# Mutating a minibinder against ribonuclease VapC

The target was ribonuclease VapC from a Chloroflexota bacterium.

Target sequence: MLFVDTGALFALMVRDDANHPDAVRAEAEVRNRGEQVWTIDPVLTELWLLLRREIGVIRSDVLVAGVLDRGVRREALEDQDFTRAWQLGRQWADQNFSLTDRQAFAVLERTRRQRAWSYDNDFAVIRLGPGRDRALDLVR

Starting binder, 71 residues: MSEEDKALIRELAEKYKASGFTDEDKLDEFFDAAQEIYDRYLKEQGDPEAAQEVHDVVDAQGLKLPFFSNN

The two are predicted to dock like this:
């Protein structure tokens, strides 16, 4: 199961993005594998706000609704995920992890999923689990 | 909103649909036209009801994205 972050979806959707060529290739590989793609609502909210600013409200609404219609799964956040995201900020005080990224890390940790599609260095830096020993398997 | 604006949105949606939901240039043309029409009603004419109707007409086209097609 492949987590997708805001930057990866934005890169796929915005042809002028520097990561667009890589995102198109990554999407084709994921589609050919038939791997289930999932995300969280903070990512979708952040994406929608970013798209609306960059490419207008009509396109942003259709694009965000369209990825869900294509079967990108929404993983529900639990109360414990927000608490854990707050703790991750303290544990990684030397990093500037966004609250969106911390919530993603909390859900990845709880679900024991390791595959993530992201161009953000935070996803390369994070280590999950009680021993902080589990790196993500990044798609880029 | 005008029948002319509705007809343009539907025409561009049909051109994209005819590509099998794969032609990104036709999809971009659709989005650019729909966004321009929306902005005209909302920002130039101050008509939020007509601008909202643009959303309704766009949604009615049932467009599919050209990515995640097998997900």
């Amino acid at each position: 199961m492949l987590f997708v972050d805001t930057g990866a979806l934005f890169a796929l959707m915005v042809r002028d993005d520097a990561n667009h060529p890589d995102a198109v290739r990554a999407e084709a590989e994921v589609r050919n594998r038939g791997e289930q793609v999932w995300t969280i609502d903070p990512v979708l909210t952040e994406l929608w706000l970013l798209l609306r600013r960059e490419i207008g409200v009509i396109r942003s609404d259709v694009l965000v609704a369209g990825v869900l219609d294509r079967g990108v799964r929404r993983e529900a956040l639990e109360d414990q995920d927000f608490t854990r995201a707050w703790q991750l900020g303290r544990q990684w005080a030397d990093q500037n992890f966004s609250l969106t990224d911390r919530q993603a890390f909390a859900v990845l940790e709880r679900t024991r999923r390791q595959r993530a599609w992201s161009y953000d260095n935070d996803f390369a830096v994070i280590r999950l689990g009680p021993g902080r020993d589990r790196a993500l398997d990044l798609v880029r | 909103m005008s029948e002319e604006d509705k007809a343009l949105i539907r025409e561009l949606a049909e051109k994209y649909k005819a590509s099998g939901f794969t032609d990104e240039d036709k999809l971009d043309e659709f989005f650019d036209a729909a966004q321009e029409i929306y902005d005209r009603y909302l920002k130039e004419q101050g008509d939020p009801e007509a601008a909202q109707e643009v959303h309704d007409v766009v949604d009615a086209q049932g467009l599919k994205l050209p990515f995640f097609s097998n997900n």

Every structure and every effect on binding described here was computed, not measured.

## Round 1: E24→L/D25→E/V54→L

On the binder's second helix, E24 grazed target R15 and D25 formed a salt bridge with it. V54, on the third helix, brushed target I58.

The three mutations were predicted to make binding much weaker. No reliable pose emerged, so the cause could not be traced.

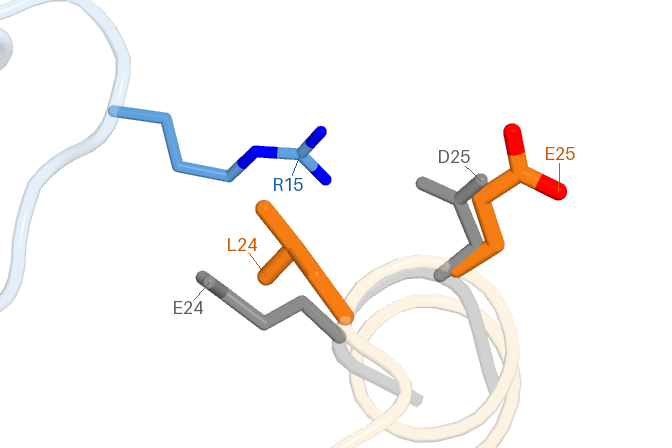
E24→L and D25→E overlaid on the earlier pose near target R15, with old side chains gray, new ones orange and target residues blue. Dashes in these pictures mark polar contacts in a single prediction; some don't hold up in repeat predictions, and the text doesn't count them.

## Round 2: F31→D/Y38→N

Both aromatics sat on the binder's second helix, F31 against target R59 and V62, and Y38 against target V57 and I58.

Predicted affinity fell sharply, and the binder could not be placed with confidence. Small polar side chains probably covered this largely greasy surface poorly.

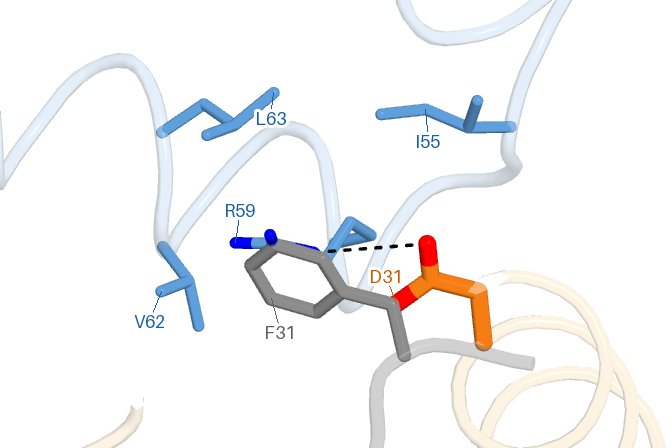
F31→D beside target I55, R59, V62 and L63.

## Round 3: V54→T/V58→N

These third-helix valines faced target I58, with V58 resting on it and V54 just reaching it.

The variant was modelled as binding far more weakly than the incumbent, still the starting design. Its pose was uncertain, though polar groups would plausibly suit an isoleucine neighbor badly.

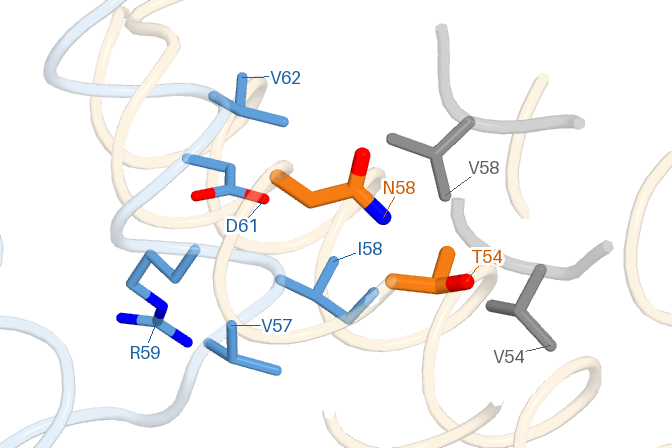
V54→T and V58→N overlaid on the earlier pose near target I58, D61 and V62.

## Round 4: K64→R

K64, in the binder's tail loop, made a salt bridge with target D69.

One would expect this variant to bind more weakly. The arginine sat near the like charge of target R70, the bridge vanished, and binder L65 lost its backbone hydrogen bond to R70. Keeping the charge evidently did not preserve the geometry in this setting.

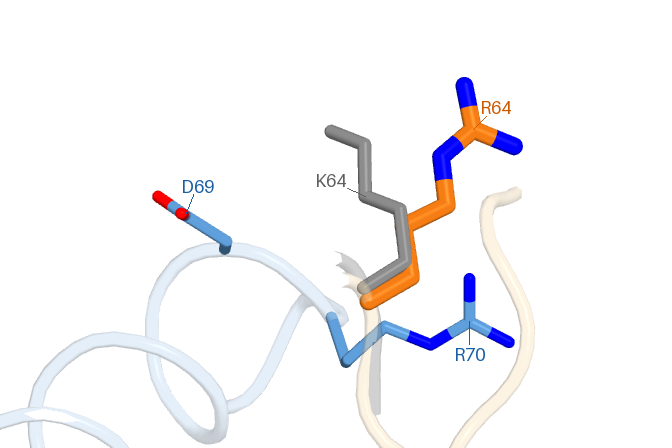
K64→R with target D69 and R70.

## Round 5: F31→V/Q35→E

Binder F31 covered target R59 and V62. One turn along, Q35 lay against target G56 and I58 and hydrogen-bonded to the backbone of V57 and I58.

The pair made the binder worse in the prediction. V31 kept the same partners and E35 added a bond to target R59's backbone, but binder H55 and V58 lost their hold on target V57 and I58, respectively. That loosening may have outweighed the gain.

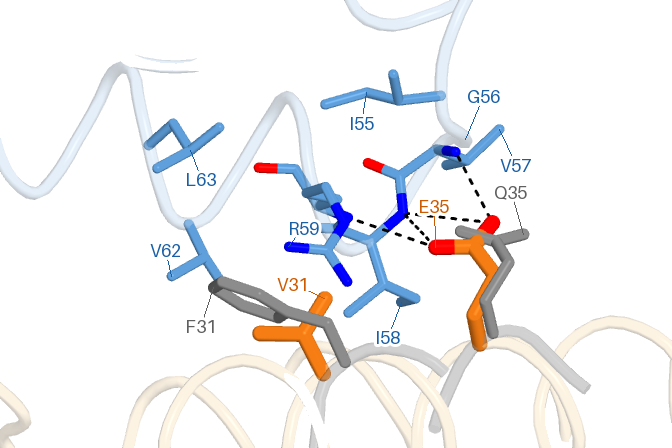
F31→V and Q35→E along target G56 to R59, V62 and L63.

## Round 6: E24→L

This time binder E24, with its faint contact to target R15, changed alone.

The prediction was weaker binding. The binder took a different pose, with L24 against target I55 and L63 and bonded backbone to backbone with M13. The leucine may have favored a greasy site at the expense of the original fit.

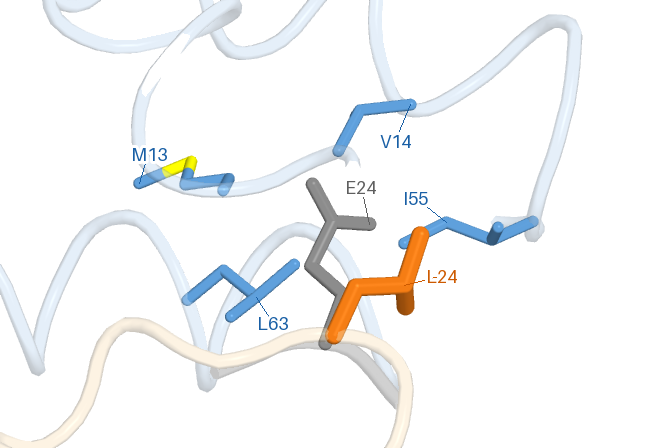
E24→L near target M13, I55 and L63, with the old binder overlaid on the new pose.

## Round 7: Y38→E/S69→E/N70→P

Binder Y38 leaned on target V57 and I58. In the tail, S69 skimmed target E27, R31 and R70, while N70 touched R31.

Computed affinity dropped steeply, with no trustworthy pose. Lost aromatic packing or a tail constrained by proline could have contributed.

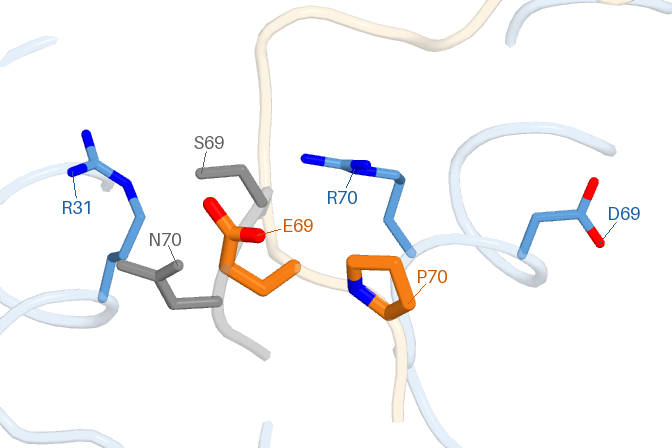
S69→E and N70→P near target R31, D69 and R70.

## Round 8: F21→E/Y38→E/F68→Y

Binder F21, in a loop, grazed target R70, and Y38 covered V57 and I58. The tail's F68 filled a pocket of target L9, L12, E27, V37, V67, R70, V72 and W117, its backbone bonded to E27.

Against the incumbent, the variant was the weaker predicted binder. The pose shifted: Y68 left the pocket for target V24, E38 kept only I58, and E21 found no lasting partner. Binder D25 and D28 also lost their bridges to target R15. Perhaps the mostly nonpolar pocket could not accommodate a hydroxyl.

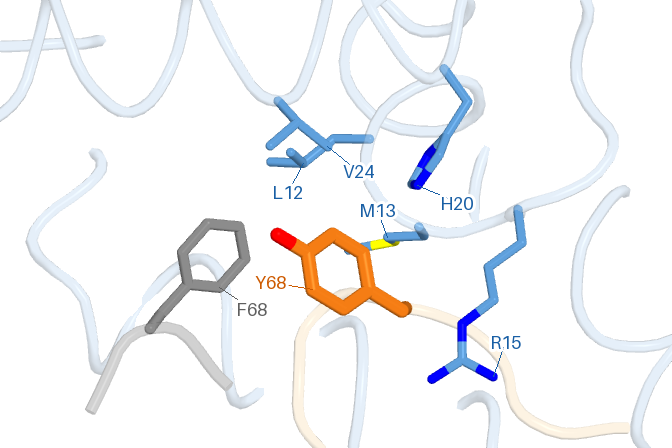
F68→Y near target L12, M13 and V24, with the old binder overlaid on the new pose.

## Round 9: Y38→D/K64→P/F67→W

Binder Y38 met target V57 and I58, K64 paired with D69, and the tail's F67 lay on L12, M13 and E27.

One would expect looser binding from this variant. W67 reached further, to target L63 and the R70 backbone, but D38 gave up V57, P64 made no stable contact, and binder D32 lost its bridge to target R59. Those losses probably dominated.

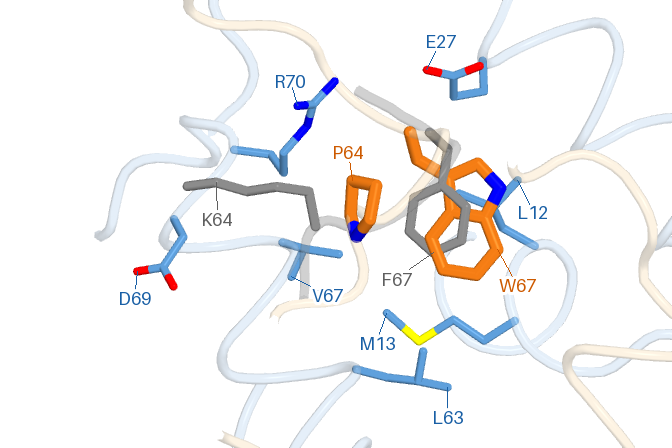
K64→P and F67→W among target L12, M13, E27, L63, D69 and R70.

## Round 10: Q35→D/K64→R/L65→I

Binder Q35 bonded to the target's V57 and I58 backbone, and K64 bridged to D69. L65 rested on target L63, G66 and V67, with a backbone bond to R70.

Together, these improved predicted binding, and the variant became the incumbent. D35 added a bond to target R59's backbone, while binder A34 and V54 settled against I58. R64 lay along target R70, and I65 kept the leucine's hydrophobic partners. A short carboxylate may suit those backbone amides, but no mutation could be credited individually. Since K64→R had lost alone, the other two likely mattered.

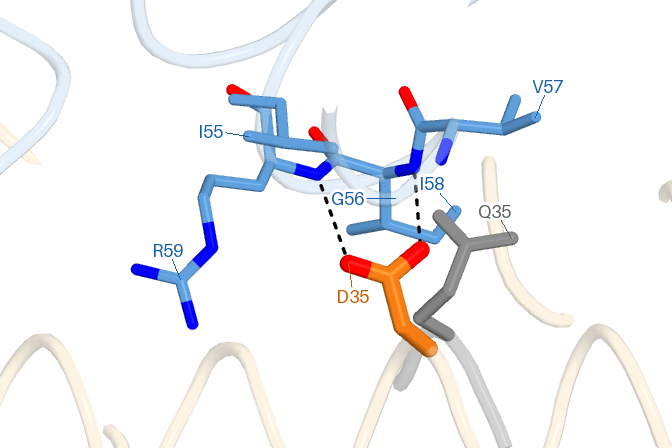
Q35→D beside target I55 through R59.

## Round 11: Y38→F/F68→M

In the new incumbent, Y38 still met target V57 and I58, and F68 occupied the pocket around target L9, V37 and W117.

The model gave weaker binding. F38 kept both partners, but M68 moved out to target L63, G66 and R70, and binder I65 lost G66 and V67. Like tyrosine, methionine seemed a poor match for the pocket.

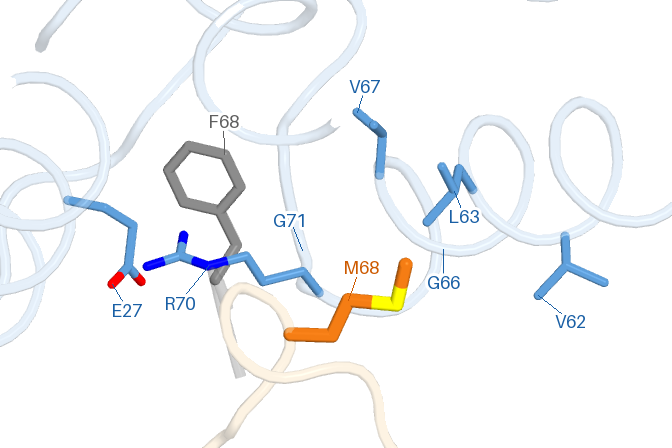
F68→M near target L63, G66 and R70.

## Round 12: F31→L

Binder F31 now touched target R59, V62 and L63.

Predicted affinity rose, and L31 was carried forward. It kept R59 and V62 but let go of L63, so the contacts did not explain the gain. Leucine may simply have fitted better than the bulkier ring.

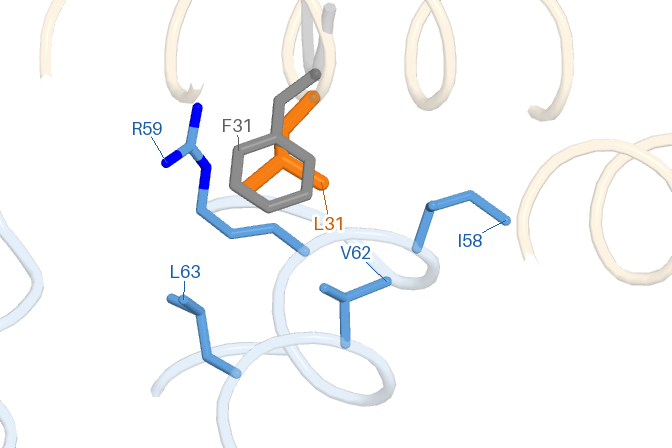
F31→L with target I58, R59, V62 and L63.

## Round 13: I65→L

Binder I65 now lay against target L63, G66, V67 and R70, with a backbone bond to R70.

Restoring leucine gave a weaker predicted binder. The hydrogen bond survived and neighboring tail residues gained contacts, but the packing against R70 went. Isoleucine's shape appeared to suit this surface better.

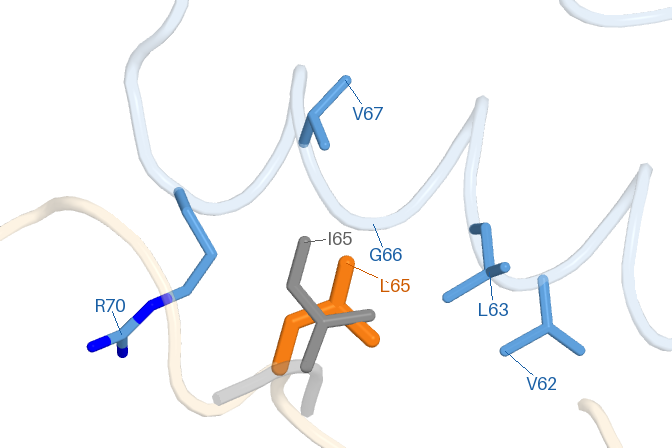
I65→L with target L63, G66, V67 and R70.

## Round 14: L31→W/I65→T

Binder L31 sat on target R59 and V62, while I65 held the tail against target L63, G66, V67 and R70.

One would expect this variant to bind far more weakly. T65 had no persistent contact. W31 added target I58, but binder D25 and D32 lost their salt bridges, and D35 its bond to target R59. Tryptophan may have crowded the helix while threonine released the tail.

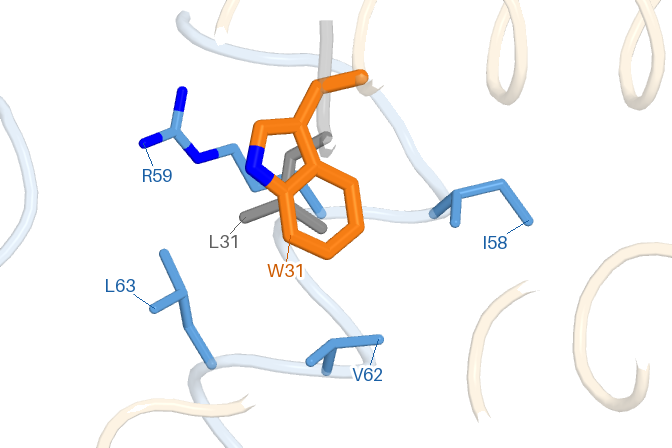
L31→W beside target I58, R59, V62 and L63.

## Round 15: Y38→F/R64→F

Binder Y38 covered target V57 and I58. R64, still alongside target R70, by now made a salt bridge and a hydrogen bond with D69.

These mutations worsened modelled binding. F38 again kept its partners, but F64 retained only R70, and binder I65 lost target L63, V67 and its bond to R70. Removing the link to D69 probably unsettled the tail, though a role for Y38's hydroxyl was not excluded.

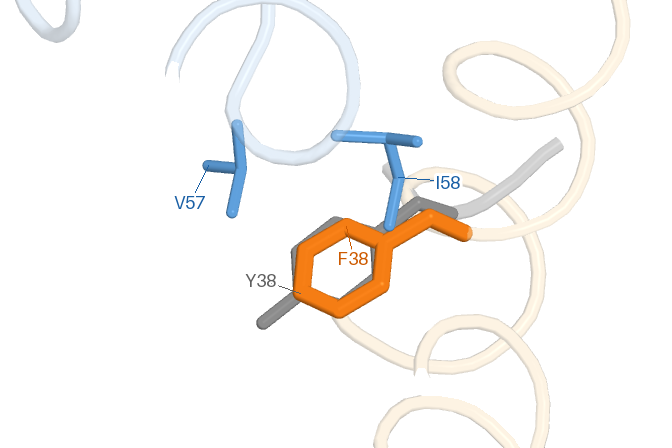
Y38→F against target V57 and I58.

## Round 16: E24→R/K43→I

On the binder's second helix, E24 lightly touched target R15, H20 and V24, and K43 had no regular target contact.

Binding was predicted to strengthen, and both mutations were kept. R24 hydrogen-bonded to the backbone of target L12 and M13 and lay against M13 and R15, despite the nearby positive charges of R15 and R59. Those bonds offered a plausible explanation, but I43, though it stayed clear of the target, was never tested separately.

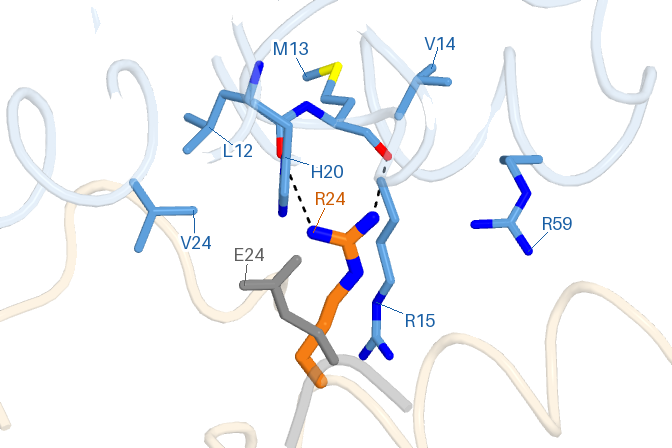
E24→R among target L12, M13, R15 and R59.

## What this target wants

The best design carried E24→R/F31→L/Q35→D/K43→I/K64→R/L65→I. It had a confidently modelled interface and far stronger predicted binding than the start.

Final binder: MSEEDKALIRELAEKYKASGFTDRDKLDEFLDAADEIYDRYLIEQGDPEAAQEVHDVVDAQGLRIPFFSNN

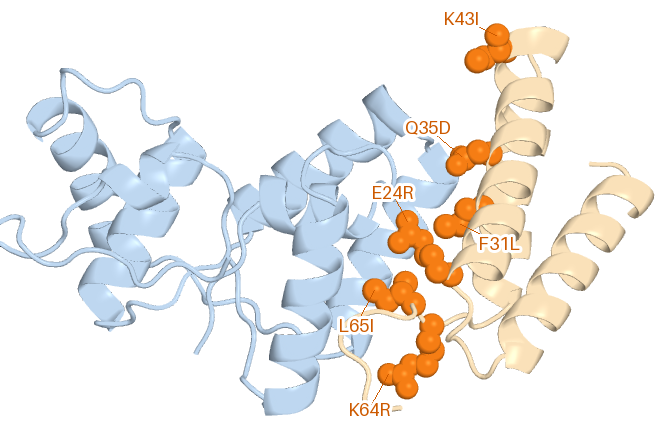
The final complex, with the target pale blue, the binder pale orange and mutated side chains as orange spheres.

Along the binder's second helix, the predictions favored acidic D25, D28 and D32 facing target R15 and R59, with R24 and D35 bonding to the target's backbone. Position 31 did best with a mid-sized hydrophobe, leucine. Target I58 was best surrounded by the nonpolar surfaces of binder A34, Y38, V54 and V58.

In the tail, they favored F68 in the pocket around target W117, F67 on target L12 and M13, and isoleucine at 65. A positive side chain at 64 could pair with target D69, though arginine won only alongside other changes.

They disfavored leucine at binder position 24 and, on the evidence of combined mutations, small polar or acidic replacements at 31, 38, 54, 58 and 65, valine or tryptophan at 31, and tyrosine or methionine at 68.